# Mutational analysis of a minibinder against a putative Fis-like DNA-binding protein

The target was a putative Fis-like DNA-binding protein from *Candidatus* Nucleicultrix amoebiphila.

Target sequence: MKSKHSTGLAQLIEEKLDIYFARLNGACSKGCLYEQIIREVEKPLLKATLKVAQGNKLKASEMLGINRNTLRKKLKEHALE

Starting binder sequence: SNEEEFRREIREILRELIRMLREAARELREGERRNLDEILAIGLIGAFINIVLMPEFDDEELRRLAREFREAFEEALIAYLRQKAREMENNQ

Here is the predicted structure of the unmutated complex.
Amino acid sequence: MKSKHSTGLAQLIEEKLDIYFARLNGACSKGCLYEQIIREVEKPLLKATLKVAQGNKLKASEMLGINRNTLRKKLKEHALE
Amino acid sequence: SNEEEFRREIREILRELIRMLREAARELREGERRNLDEILAIGLIGAFINIVLMPEFDDEELRRLAREFREAFEEALIAYLRQKAREMENNQ
Repeated sequence: MKSKHSTGLAQLIEEKLDIYFARLNGACSKGCLYEQIIREVEKPLLKATLKVAQGNKLKASEMLGINRNTLRKKLKEHALE
Repeated sequence: SNEEEFRREIREILRELIRMLREAARELREGERRNLDEILAIGLIGAFINIVLMPEFDDEELRRLAREFREAFEEALIAYLRQKAREMENNQ
């Protein structure tokens, strides 16, 4: 196995992360990547939960293990009302 | 080129993640039990690809695969949550 192939992906990921953080340069401080990744997973999770709960937010909050106020805030953040 | 090979590798990864999600969804609908953590781990890998690796690519196939990934991820989540809802009714 060539080290370039096994470390090539890791090196490219590091380069893309450097580009990503350079583009943020003061626009988004600490935690921005984490927040973006979480939001990307969170939106489809909320959509799927509401669909299974048939729009019932109490049931959806119970399925997610969060209180209704937290669910309402997250739905507004993702424009899922 | 190195960039072209990298894009090909990313497309292959996305196709594999989509296959895994669709298989998980099918198995869940057929009554098999699956952990949410595997589905979420696949979702996190896809989110990383979409946020970090893809923004600099002008590649129509990658964009199509990203949309297909999001659809498959949602499908797998729905299938999992329906199984969970059925289990909650039976156990409680």

All structures and effects on binding were computed, and none was measured experimentally.

## 1. F57Q/L77M

Binder loop residue F57 had grazed target K16, while L77 in helix 3 had packed against target P44 and L45. Predicted binding was weaker than for the parent sequence, here the starting design. Q57 kept no steady contact, and M77 only brushed target L45 and A48. Flexible methionine may have filled this nonpolar site less snugly than branched leucine.

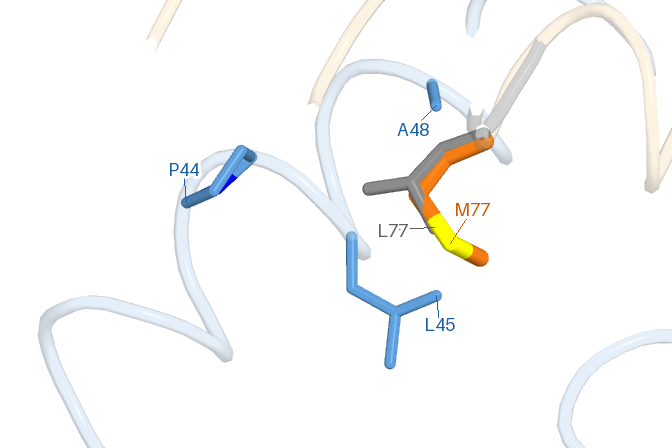
L77M near target P44, L45 and A48, with the old side chain in gray, the new one in orange and target residues in blue. In every panel, a dashed line is a polar contact in that particular model; the discussion ignores those that don't recur across predictions.

## 2. N2V/V52F

N2 in helix 1 had no steady partner, and binder V52 in helix 2 had rested on target K16 and L17. The mutant was inferior to the parent sequence by the score. V2 remained free, but the binder shifted, placing F52 against target L33 and I37 and separating binder I51 from target Y20. The ring was probably too large for the valine site.

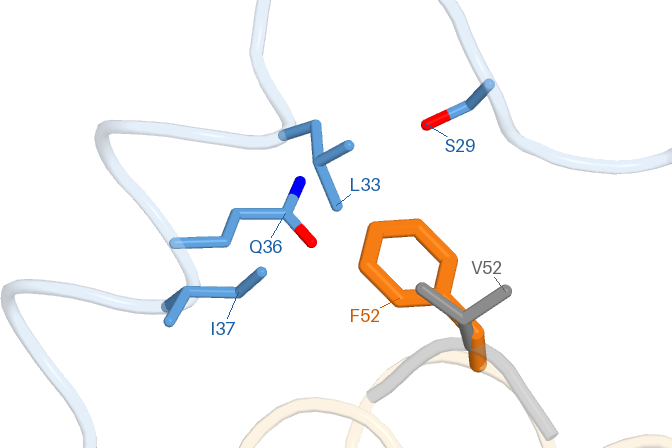
V52F with target S29, L33, Q36 and I37, the old binder superimposed on the new pose.

## 3. A47F/F73W

Both mutations enlarged a binder side chain: A47 in helix 2 had contacted target I37 and E40, and F73 in helix 3 target V41 and P44. Computed binding went down. W73 kept the same partners, whereas F47 exchanged target I37 for V41, and binder L77 lost target P44. The added bulk may have disturbed the close fit between the helices.

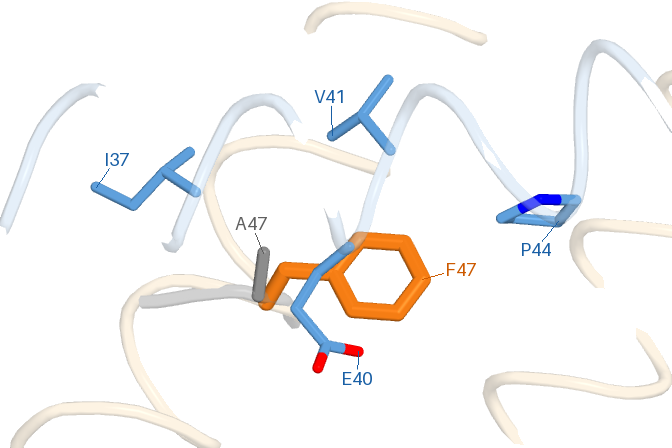
A47F beside target I37, E40, V41 and P44.

## 4. F48E/I78E

Binder F48 in helix 2 had covered target I13 and L17, and I78 in helix 3 had met target A48 and K51. The pair was predicted to destabilize the complex. E48 merely touched target F21, while E78 formed a salt bridge with target K51 but left A48. The new ion pair apparently did not make up for the lost hydrophobic packing.

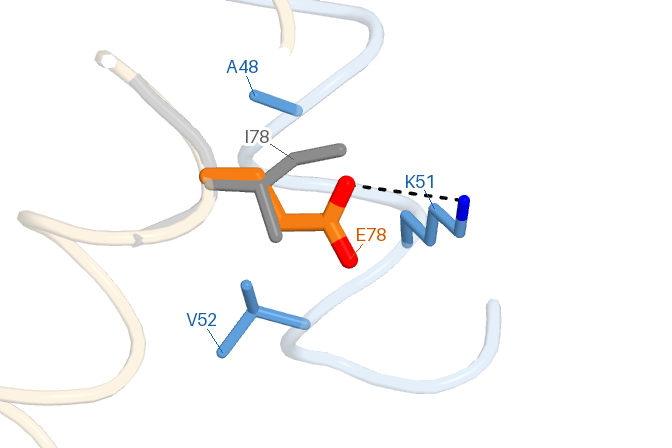
I78E with target A48, K51 and V52, the old binder overlaid on the new pose.

## 5. A47K/L77E

Charges replaced binder A47, which had faced target I37 and E40, and L77, which had lain on target P44 and L45. Predicted binding was far weaker than for the parent sequence. No reliable pose emerged, so new contacts could not be assigned. Burying a charge is costly, and lysine may also have been too long for the alanine site.

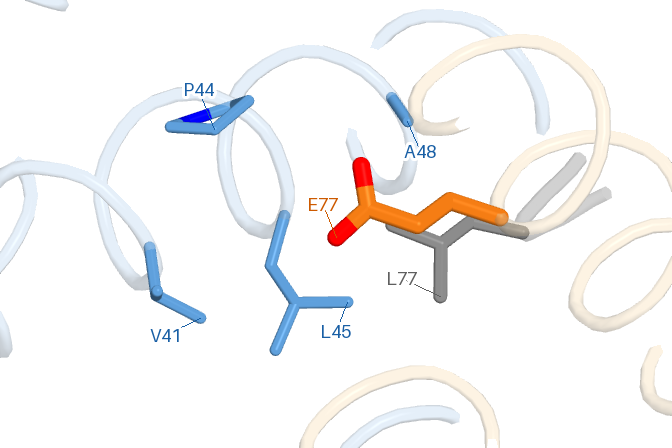
L77E near target V41, P44, L45 and A48.

## 6. E5P/L77F

E5 in helix 1 had made no lasting target contact, unlike binder L77 with target P44 and L45. The combination was predicted to be severely damaging, and the binder could not be placed with confidence. Proline may have disrupted the start of helix 1, or the rigid ring may have fitted the leucine site poorly.

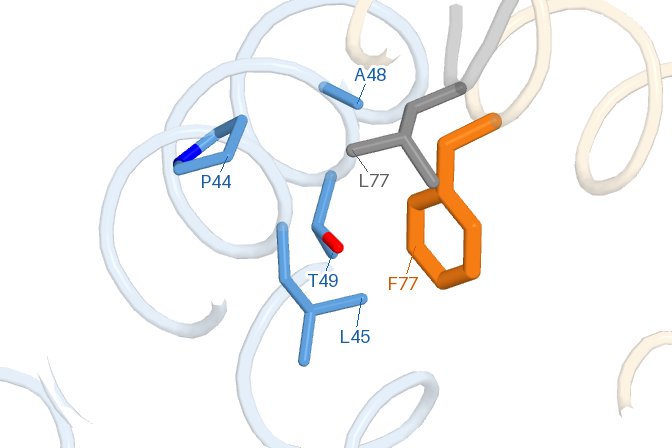
L77F near target P44, L45, A48 and T49.

## 7. I51T/A85G

Binder I51 in helix 2 had spanned target Y20, Q36 and I37, while A85 in helix 3 had lightly touched target V52 and M63. Relative to the parent sequence, computed binding fell. T51 retained only target Q36, and G85 had no steady partner. Threonine probably buried too little nonpolar surface, and glycine may have loosened its helix.

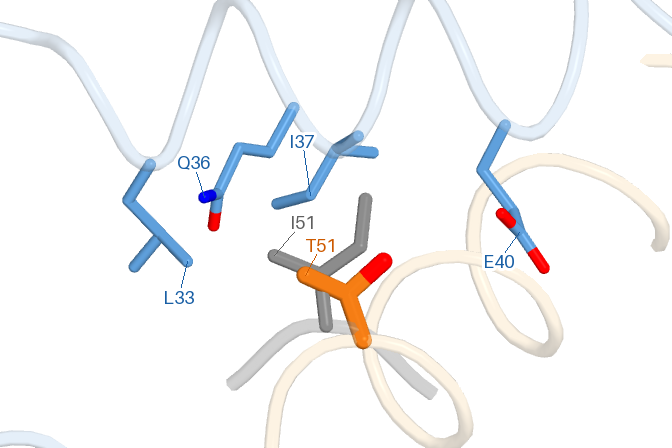
I51T with target L33, Q36, I37 and E40, the old binder superimposed on the new pose.

## 8. V52M/L81R

Binder V52 had contacted target K16 and L17, and L81 in helix 3 had occupied a patch formed by target A48, T49, V52 and M63. By the score, this mutant was far inferior. Its pose was too uncertain to interpret. Arginine plausibly clashed with the largely nonpolar character of the patch, although the longer methionine could have contributed.

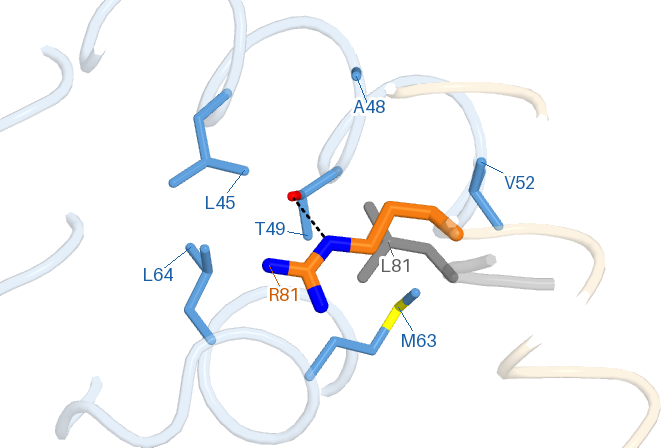
L81R near target L45, A48, T49, V52, M63 and L64.

## 9. F6Q/L44V

Binder F6 in helix 1 had packed against target L9 and L12, and L44 in helix 2 against target V41. Predicted binding was stronger, and the mutant became the parent sequence. Q6 kept target L12 and hydrogen-bonded to E15, while V44 only grazed target I37 and V41. Binder I10 also reached target L12, and binder K84 and M88 reached target M63. The hydrogen bond or a slight reseating could have explained the gain.

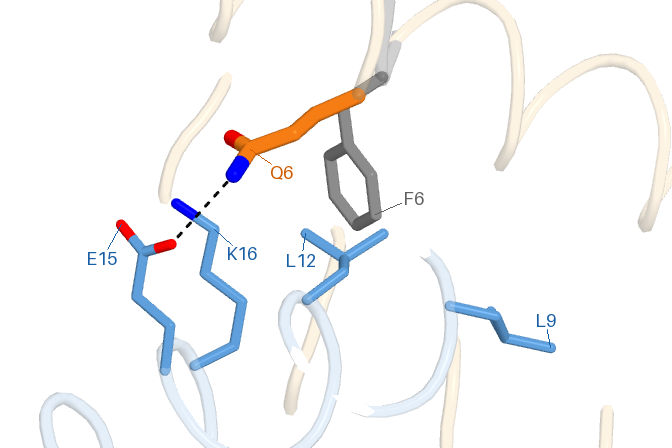
F6Q beside target L9, L12, E15 and K16.

## 10. L81N/M88Q

In helix 3, L81 had filled the patch of target A48, T49, V52 and M63, and M88 had leaned on target E62 and M63. Computed binding dropped sharply from that of the parent sequence. N81 hydrogen-bonded to target T49 and kept V52 and M63, but Q88 disengaged. Binder K84 left target M63, and binder E89 lost its salt bridge to target K59. The polar amides seemed to loosen this whole end of the helix.

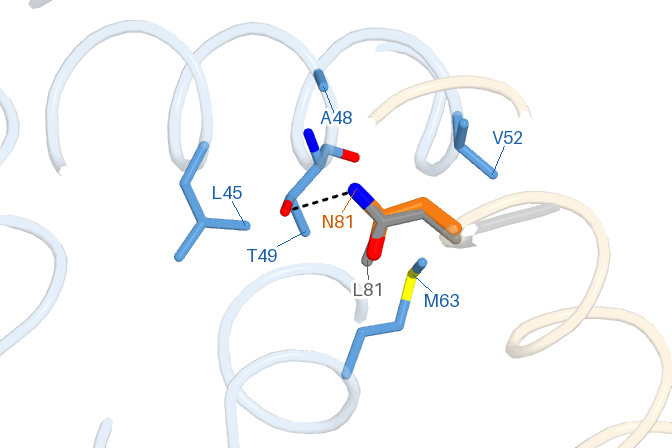
L81N beside target L45, A48, T49, V52 and M63.

## 11. F48L/P55Y

Binder F48 had contacted target I13 and L17, while loop residue P55 had just reached target R23. These mutations were predicted to be damaging. Y55 packed against target R23, but L48 gave up its former partners for target I37, and binder Q6 lost its hydrogen bond to target E15. Leucine, although hydrophobic, may have lacked the reach of the aromatic ring.

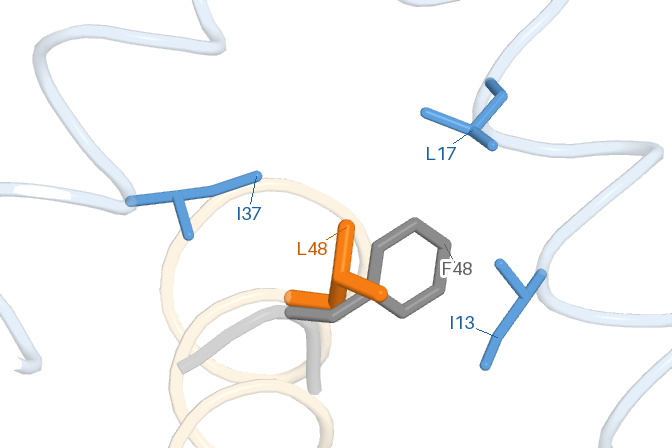
F48L with target I13, L17 and I37.

## 12. F48D/L81T

Short polar residues replaced binder F48, previously on target I13 and L17, and L81, previously on target A48, T49, V52 and M63. The complex was predicted to be greatly destabilized, and no dependable binding mode was found. The mutations presumably removed hydrophobic anchors from helices 2 and 3 at once.

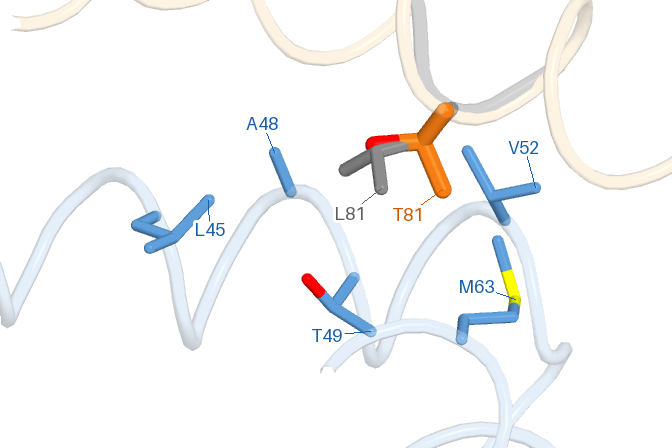
L81T with target L45, A48, T49, V52 and M63, the mutant overlaid on the earlier design's pose.

## 13. E56F/L81Y

Binder loop residue E56 had packed against target K16 and I19 and formed a salt bridge with R23, while L81 had held target A48, T49, V52 and M63. The pair was predicted to be tolerated, with little change, and the parent sequence was kept. F56 packed against the same residues without the salt bridge, and Y81 traded target A48 for L45. Unlike the charged or short polar residues tried there, tyrosine apparently preserved enough nonpolar contact at position 81.

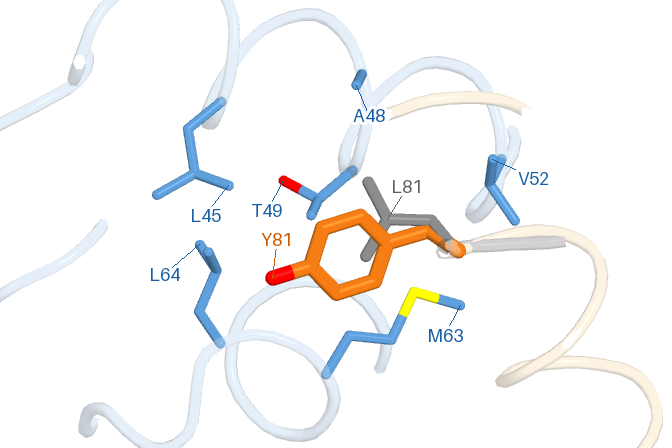
L81Y beside target L45, A48, T49, V52, M63 and L64.

## 14. E9I/E56D

Binder E9 in helix 1 had skimmed target L12, while E56 had lain along target K16 and I19 and paired with R23. Computed binding went up, and both mutations entered the parent sequence. I9 packed against target G8 and L12, and D56 formed salt bridges with target K16 and R23. Binder L53 also gained target L12 and I13. Added hydrophobic packing, a better-placed carboxylate or both could have been responsible.

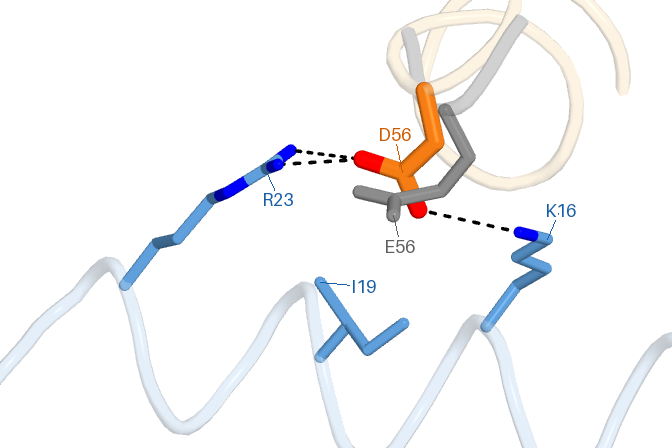
E56D beside target K16, I19 and R23.

## 15. I9E/V44A

Binder I9 had contacted target G8 and L12, and V44 had rested on target I37. The mutant was about equal to the parent sequence by the score and was not adopted. E9 only brushed target G8, L9 and L12, and A44 target I37 and V41. The contacts did not explain why looser packing cost nothing; the mutations may have been minor or offset each other.

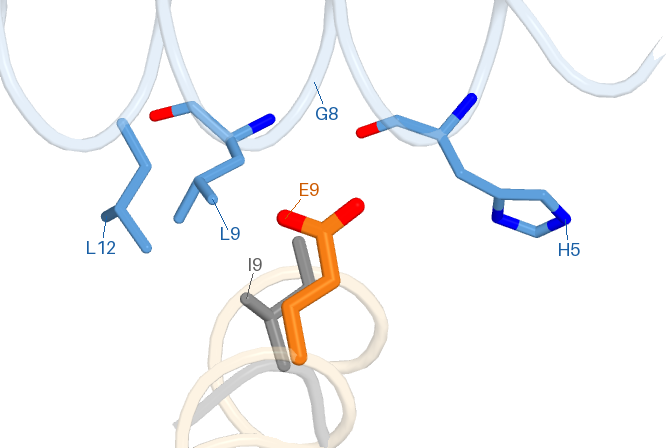
I9E near target H5, G8, L9 and L12.

## 16. V44A/E74M

Binder V44 had touched target I37, while E74 in helix 3 had contacted target P44 and formed a salt bridge with K47. The combination was predicted to be advantageous and became the parent sequence. A44 made only light contact with target I37 and V41, whereas M74 packed across target P44, K47 and A48. Methionine against the lysine's aliphatic stem may have outweighed the salt bridge, although its effect was not isolated.

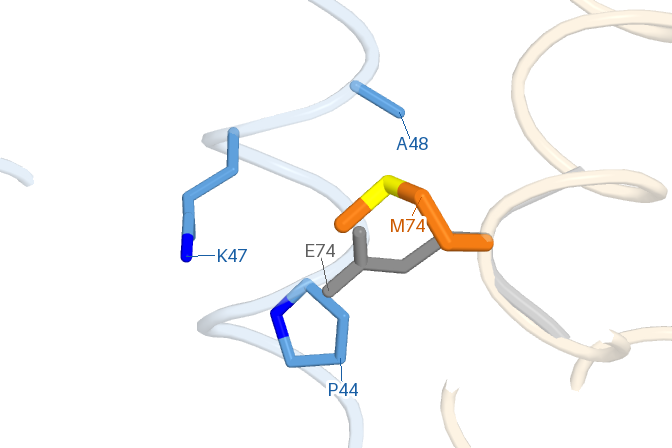
E74M beside target P44, K47 and A48.

## 17. M74E/M88Q

Binder M74 had covered target P44, K47 and A48, and M88 target E62 and M63. Predicted binding was weaker, so the parent sequence was retained. E74 regained the salt bridge with target K47 but left P44 and A48. Q88 again disengaged, and the contacts of binder K84 and E89 with target M63 and K59 were lost. Reduced nonpolar coverage at either site could have caused the decline.

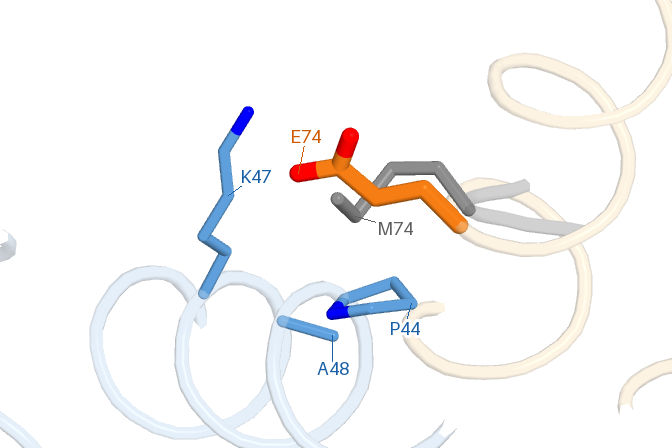
M74E beside target P44, K47 and A48.

## Final design and interface preferences

Mutant 16 was the best design, carrying F6Q/E9I/L44A/E56D/E74M relative to the start. It was far superior to the starting design by the score, and its interface was predicted with confidence.

Final binder sequence: SNEEEQRRIIREILRELIRMLREAARELREGERRNLDEILAIGAIGAFINIVLMPDFDDEELRRLAREFREAFMEALIAYLRQKAREMENNQ

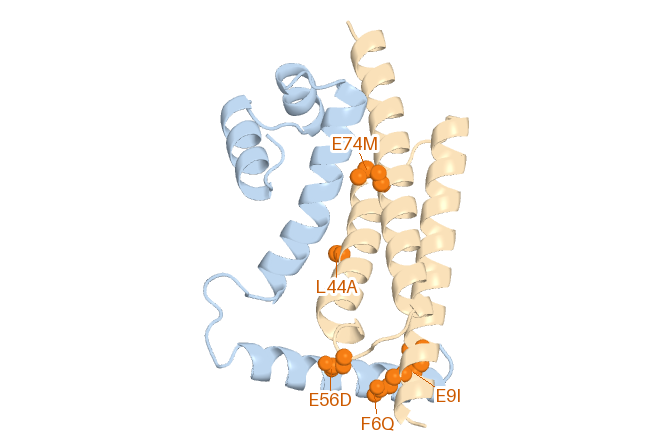
The final complex, with the target in pale blue, the binder in pale orange and side chains that differ from the start as orange spheres.

Because mutations were paired, preferences at single positions remained inferences. The predictions favored a closely fitted hydrophobic core. In binder helix 2, this meant a small A47 against target I37 and E40, aromatic F48 on target I13 and L17, and branched I51 and V52 near target Y20 and L17, respectively. In helix 3, it meant leucine at 77 on target P44 and L45, leucine or possibly tyrosine at 81 on the patch around target V52 and M63, and nonpolar M74, I78 and M88 alongside.

Polar residues were favored at the rim, with binder Q6 meeting target E15, N50 meeting target E40, D56 pairing with target K16 and R23, and E89 with target K59. Position 44 accommodated a small side chain. The predictions argued against extra bulk at binder positions 47 and 52, any tested replacement of F48 or L77, and charged or short polar residues in the core, even where they gained a salt bridge or hydrogen bond.